The starting design is a 94-residue minibinder that lays the second of its three helices across its target, an Immunity 26/phosphotriesterase HocA family protein from Bacillota.

Target sequence: MAHRKRVGDVYAIPLPDGTFAFCRVLKGAAAAFYRHRGESPSDLPPDEEYEFVVCVYDHAFRSWQFVAARPFAAEEEAWPPPFCWVDQITRKGSLYIKGERVPCSYEECRDLEVLAVWDSCHLTDRLMGDHKWENCFKKPLFSEKEP

Starting binder sequence: SESEEKKIEELDEALDKFFPRLFNKLSPLFEKEGLSDEEKREAIRFALQQEVAEFYIKVMENPDITEEQASELLRKHREKIKQIEAELEKRFFN

Folding the sequences together gives this model.
Amino acid sequence: MAHRKRVGDVYAIPLPDGTFAFCRVLKGAAAAFYRHRGESPSDLPPDEEYEFVVCVYDHAFRSWQFVAARPFAAEEEAWPPPFCWVDQITRKGSLYIKGERVPCSYEECRDLEVLAVWDSCHLTDRLMGDHKWENCFKKPLFSEKEP
Amino acid sequence: SESEEKKIEELDEALDKFFPRLFNKLSPLFEKEGLSDEEKREAIRFALQQEVAEFYIKVMENPDITEEQASELLRKHREKIKQIEAELEKRFFN
């Protein structure tokens, strides 16, 4: 078995154009994906500026290279921001925080990342600027003809 | 172990209740709304993906289960979700 993934670990993600993206492992099966791109796996992000945060399948990391450990100073800092959980029928929203749904209005969560678990191929597309896998579910899929 | 068996039983019970709740919730809206078949399939896919995501995260963050136990729970969950998807497809489209 290869290196065991730990919270705070940074992985390099090879992109089709020969550059590298990077992510930092969070709690909650999530990872933060850096804005920085590198010319090699050793061209590490110079800061902690992220483009997006999503949940990621463990097996996606098998395609990526461990390049650094950046442990968090406090456990609270290692949790992802809230995700959006939306009941597509009622349009009721919930914040997904540390494994719990917290009721909220749709308007309170609509701009948050949707709760979903991403695989490496879908993440590669997103990191290359292809937004087809990104969430269009923040808008209601149903319309009631009469509210 | 007894704890593992209890978790598997709880999964089975939850998913046995999940299908009829989802079907009963979607059915009147699919009959009433002017949704295309693709829009209906998207609603089903989204609901199933949210269930899959929520379960995956809970399993992966559970400190009381081993990696092998987590893998088995995730495999069983995925199998049942595929069965639910097939049943929903039959009931709504054929």

Along that helix, binder Phe46, Gln50, Ala53, Glu54, Tyr56, Ile57, Met60 and Glu61 meet a surface made mostly of strands and loops. From the first helix, binder Lys25 reaches target Ile89. All structures and effects on binding here are a prediction model's estimates, not measurements. Each candidate adds mutations to the parent, the best binder so far.

Binding to the target is predicted to be impaired by Glu33 to Gln, Gly34 to Asp and Glu54 to Val. Binder Glu54 lies against target Tyr96 and Leu115 and forms a salt bridge with target Arg101. Valine, short and uncharged, loses the bridge and only grazes the surface. Positions 33 and 34 make no lasting contact before or after, so position 54 is the likeliest cause.

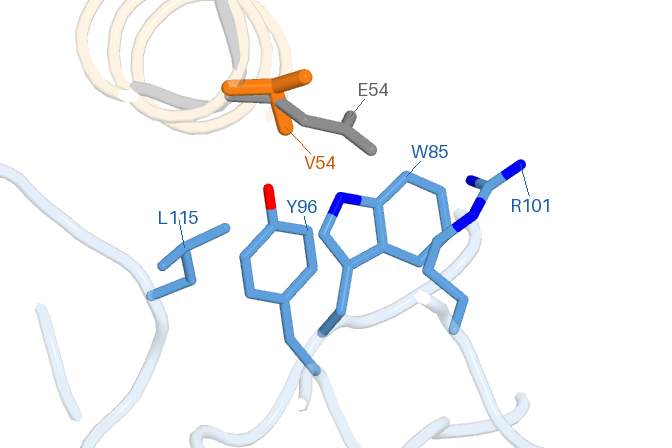
Glu54 to Val, with the old side chain in gray, the new in orange, and target Trp85, Tyr96, Arg101 and Leu115 in blue. Here and below, any dashes link polar atoms that lie close in one sampled model; the discussion ignores those that don't recur across predictions.

For Lys25 to Phe, Leu29 to Asn and Met60 to Asn, the predicted call is reduced binding. Binder Lys25 rests on target Ile89, whereas phenylalanine only brushes target Thr90. Binder Asn29 loses a faint contact with target Glu144, and binder Asn60 hardly reaches target Asp58, where methionine packs. These small losses may add up.

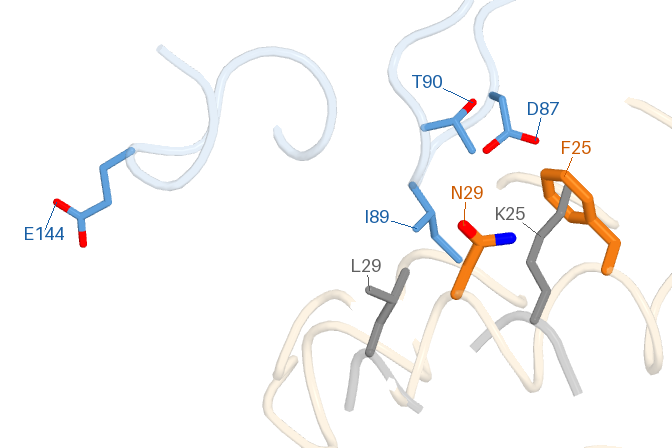
Lys25 to Phe and Leu29 to Asn, with target Asp87, Ile89, Thr90 and Glu144.

Against the parent, the candidate with Leu26 to Phe, Phe46 to Asn and Glu67 to Arg wins on predicted affinity. From the first helix, binder Phe26 reaches target Gln88 and Ile89, where leucine has no steady contact. This added packing plausibly outweighs two apparent costs: binder Asn46 keeps target Gln88 but gives up target Val114 and Phe137, and binder Arg67, in the third helix, brings a like charge near target Arg4. All three mutations are carried forward.

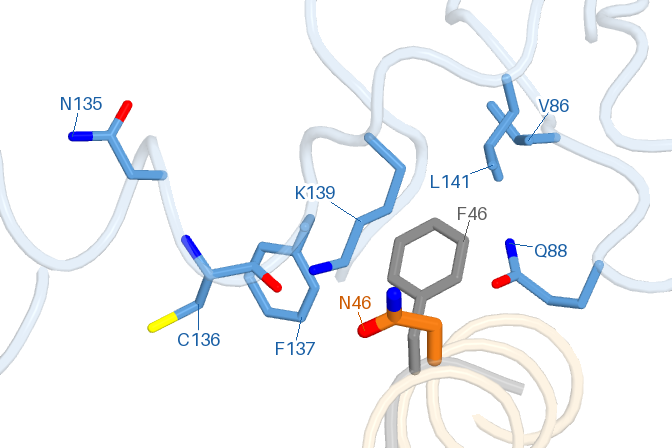
Phe46 to Asn, with target residues including Gln88, Phe137 and Leu141.

Asn46 to Gln with Arg67 to Lys appears inconsequential for predicted binding. The longer binder Gln46 touches target Leu141 as well as Gln88, while binder Lys67 leans on target Arg4 with the same charge mismatch as before. Both swaps conserve the side chain's chemistry, which may explain the tie. The parent stays.

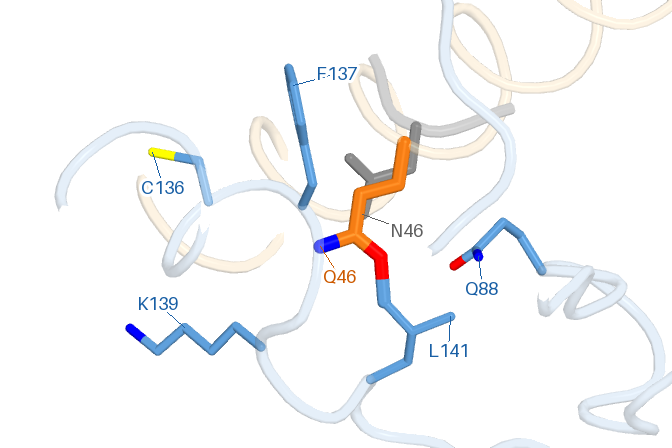
Asn46 to Gln, with target residues including Gln88, Phe137 and Leu141.

With Lys25 to Arg, Glu33 to Leu and Arg67 to Asp, binding is expected to stay level with the parent. Binder Arg25 keeps target Ile89 and adds a salt bridge to target Asp87, but leucine loses the bridge that binder Glu33 makes with target Arg91 in this parent. The two may cancel. Binder Asp67 removes the like charge beside target Arg4 but scarcely touches it. None of these mutations is kept.

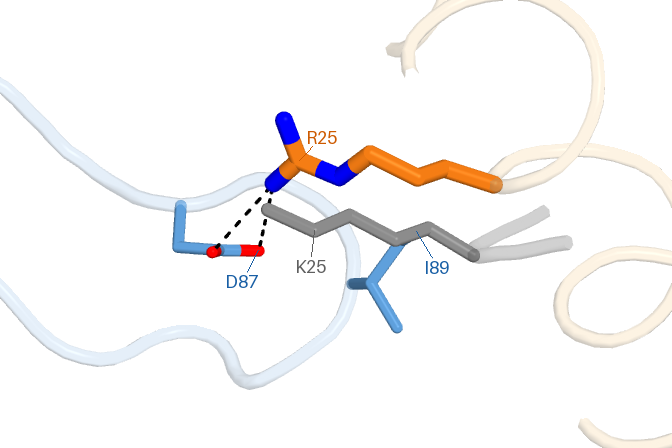
Lys25 to Arg, with target Asp87 and Ile89.

Gly34 to Lys with Arg78 to Gly is predicted to favor complex formation. Binder position 34, in the loop after the first helix, has no steady target contact with either residue. In the third helix, glycine merely removes binder Arg78's glancing contact with target Tyr57. The contacts do not explain the gain. This candidate becomes the parent.

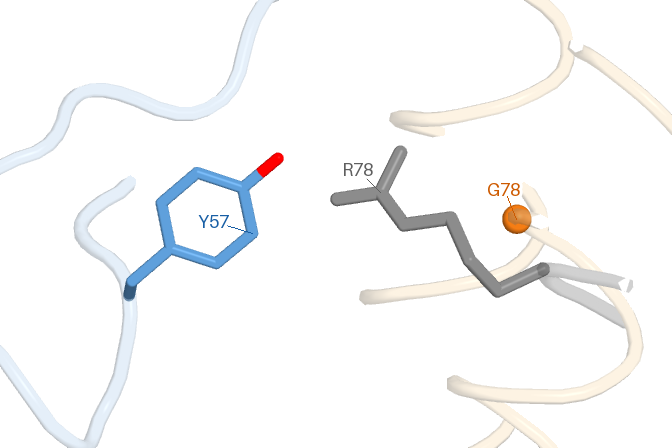
Arg78 to Gly, with target Tyr57.

Predicted binding is severely impaired by Phe26 to Ile, Glu39 to Met and Glu61 to Val. Binder Glu61 hydrogen-bonds to the backbone of target Gly28; valine still packs there, and against target Ala29, but its side chain cannot make that bond. Binder Ile26 gives up most of the ring's contact with target Gln88 and Ile89, and binder Met39 only skims target Leu141. The losses at 26 and 61 could both contribute.

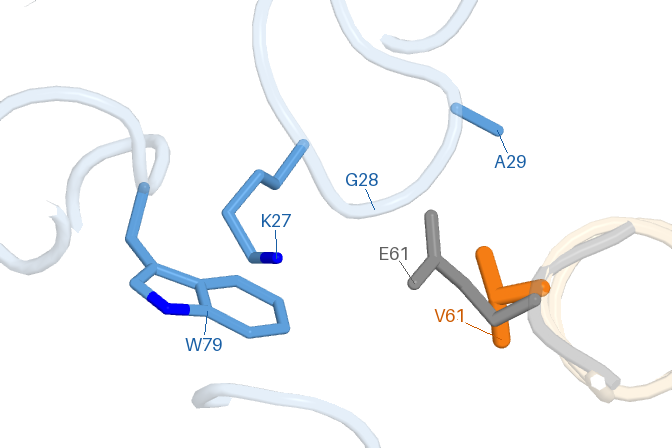
Glu61 to Val, with target Lys27, Gly28, Ala29 and Trp79.

For Ala47 to Glu, Glu54 to Asp and Arg67 to Ala, the prediction is weaker binding. In this parent, binder Glu54 hydrogen-bonds to target Trp85 and pairs with target Arg101. Aspartate has the same charge but is one carbon shorter, and it bonds to target Tyr96 instead. Binder position 47 stays against target Gln88, and position 67 has no steady contact either way. Reach at 54 therefore seems to matter, and new salt bridges elsewhere do not rescue the candidate.

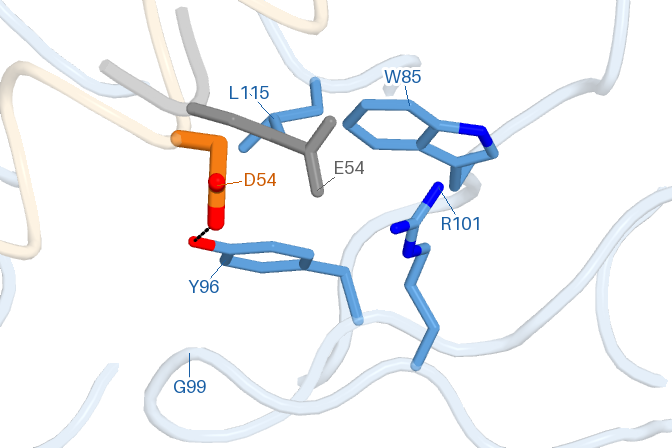
Glu54 to Asp, with target residues including Trp85, Tyr96 and Arg101.

Against the parent, the combination of Glu33 to Met, Glu39 to Val and Arg67 to Tyr loses on computed affinity. Binder Tyr67 gains a hydrogen bond to target Asp58, and position 39 stays out of contact. However, binder Met33 cannot form the salt bridge with target Arg91, and binder Glu54 loses its bond to target Trp85. The earlier Leu33 candidate ties while gaining another bridge, so the loss at 33 may matter when too little offsets it.

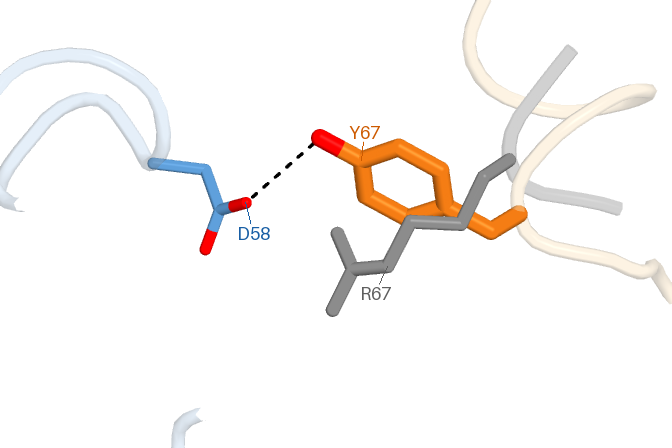
Arg67 to Tyr, with target Asp58.

Together, Leu29 to Ile, Tyr56 to Phe and Arg67 to Gly appear detrimental to modelled binding. Binder Phe56 keeps the ring's packing against target Ala29, Tyr57 and Val117 but lacks the hydroxyl that bonds to the backbone of target Asp58. Binder position 29 still meets target Ile89, and position 67 remains out of contact. A bulky ring left there without its polar bond may be unfavorable, or glycine may loosen the third helix.

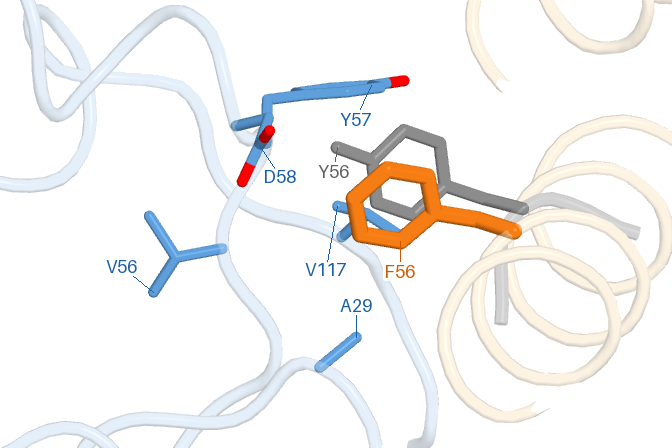
Tyr56 to Phe, with target Ala29, Val56, Tyr57, Asp58 and Val117.

Once Ala43 to Asn, Tyr56 to Phe and Glu61 to Lys are introduced, binding is expected to fall far below the parent's. The candidate cannot be placed reliably on the target, so its contacts are unknown. Binder Ala43 only grazes target Gln88 in the parent, but the other two mutations remove the groups that bond to the backbone of target Asp58 and Gly28. Reversing the charge at 61, near target Lys27, may compound the damage.

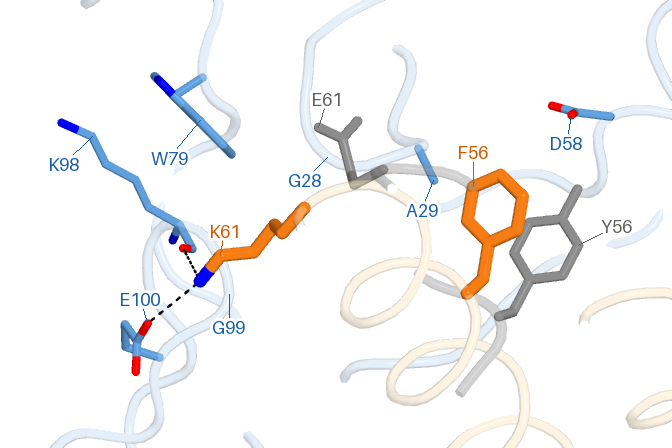
Tyr56 to Phe and Glu61 to Lys, with target residues including Gly28, Ala29, Asp58 and Trp79.

Ala43 to Lys, Glu54 to Asp and Ile57 to Thr are predicted to strongly disfavor complex formation. Again, no trustworthy bound arrangement emerges. In the parent, binder Ile57 nestles against target Gly28, Cys55 and Tyr96, a patch that the smaller, polar threonine probably suits poorly. Asp54 also appears in an earlier, milder loss, suggesting that Thr57 or Lys43 adds to the harm.

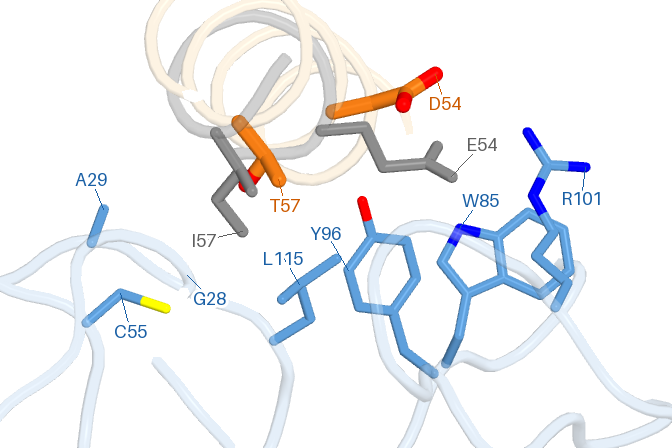
Ile57 to Thr and Glu54 to Asp, laid onto the parent's pose, with target residues including Gly28, Cys55, Trp85, Tyr96 and Arg101.

Under Phe26 to Tyr and Glu42 to Met, predicted binding is impaired. Binder Tyr26 keeps target Ile89 but loses target Gln88, while binder Met42 trades faint contacts with target Lys139 and Leu141 for packing against target Cys136. Binder Glu54 also loses its hydrogen bond to target Trp85. The added hydroxyl may fit poorly at 26, though its effect is not isolated.

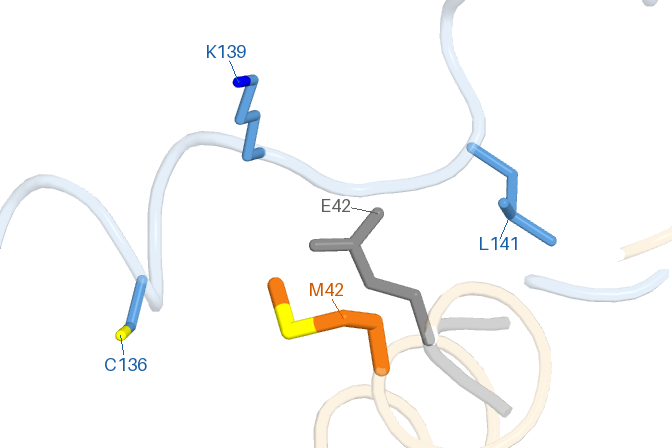
Glu42 to Met, with target Cys136, Lys139 and Leu141.

For Lys25 to Gly, Asn46 to Met and Tyr56 to Val, the predicted call is enhanced binding. Binder Asn46 rests only on target Gln88, whereas flexible, nonpolar methionine also reaches target Val114, Phe137 and Pro140. That may offset the reduced contact of binder Gly25 with target Ile89. Binder Val56 keeps only target Val117, so tyrosine's ring and hydrogen bond are dispensable in this combination. All three mutations pass into the new parent.

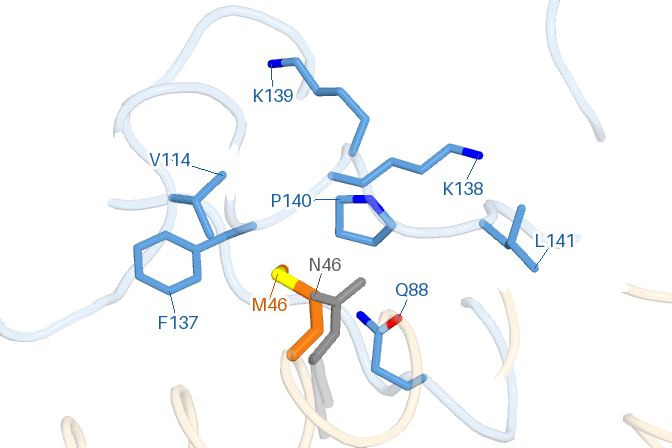
Asn46 to Met, with target residues including Gln88, Val114, Phe137 and Pro140.

Against that parent, the candidate with Ala43 to Met, Met46 to Asn and Ala47 to Gln ties on predicted affinity. Binder Asn46 gives up the nonpolar patch, but binder Met43 now lies against target Gln88, and binder Gln47 hydrogen-bonds to that residue's backbone. A closer hold on this loop may compensate. The parent is retained.

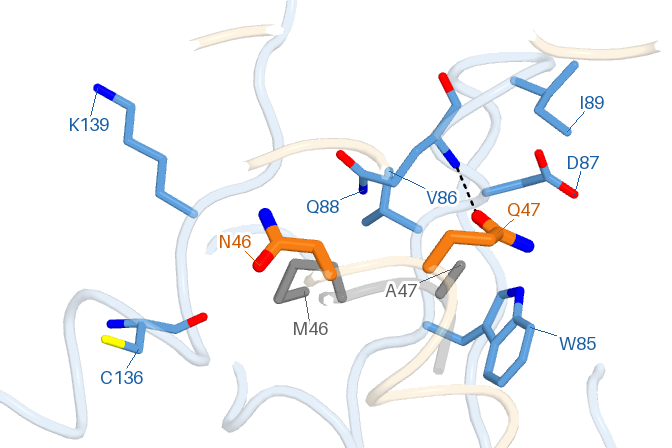
Met46 to Asn and Ala47 to Gln, with target residues including Trp85, Val86, Asp87, Gln88 and Ile89.

Arg21 to Ala, Phe26 to Tyr and Glu54 to Ala appear detrimental to predicted binding. In the first helix, binder Ala21 forfeits arginine's salt bridge with target Asp87. Binder Ala54 still touches target Tyr96 but loses target Trp85 and Arg101. Binder Tyr26 keeps both target Gln88 and Ile89 this time, so the missing polar contacts are the likelier explanation.

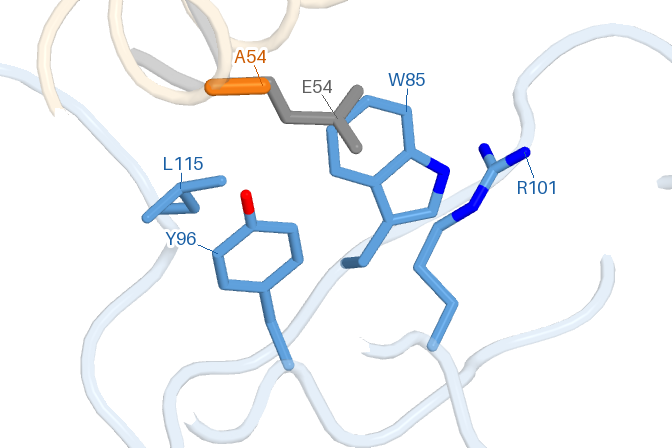
Glu54 to Ala, with target Trp85, Tyr96, Arg101 and Leu115.

The best design overall differs from the start by Lys25 to Gly, Leu26 to Phe, Gly34 to Lys, Phe46 to Met, Tyr56 to Val, Glu67 to Arg and Arg78 to Gly. It is predicted to bind far better than the starting design, with a confidently modelled interface.

Final binder sequence: SESEEKKIEELDEALDKFFPRLFNGFSPLFEKEKLSDEEKREAIRMALQQEVAEFVIKVMENPDITREQASELLRKHGEKIKQIEAELEKRFFN

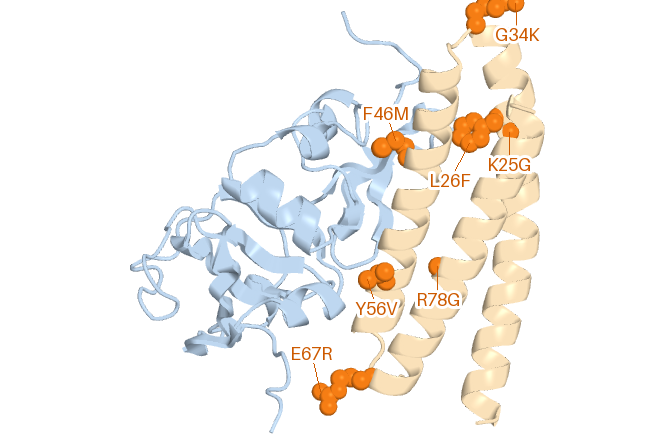
The whole final complex, with the target in pale blue, the binder in pale orange and side chains that differ from the start as orange spheres.

The predictions favor a binder whose second helix carries the interface, with nonpolar packing flanked by well-placed acids. Binder position 54 wants glutamate, long enough to engage target Trp85 and Arg101. Position 61 also wants glutamate, which in the final design pairs with target Lys27 and bonds to the backbone of target Gly28. Between them, binder Ile57 supplies nonpolar bulk against target Cys55 and Tyr96, while binder Gln49, Gln50 and Ala53 add contacts that no candidate tests by mutation.

Around target Gln88 and Ile89, the predictions favor phenylalanine at binder position 26, with binder Arg21 and Glu33 pairing with target Asp87 and Arg91. Binder position 46 is more permissive: methionine covers the nearby nonpolar patch, but asparagine does about as well alongside binder Met43 and Gln47. Position 56 accepts tyrosine or valine, while phenylalanine appears only in losing candidates.

The changes to avoid in the binder are shortening Glu54, making position 61 nonpolar or positive, putting threonine at 57, and replacing Phe26 with isoleucine or tyrosine. Because every candidate combines mutations, each of these preferences remains an inference from the predictions.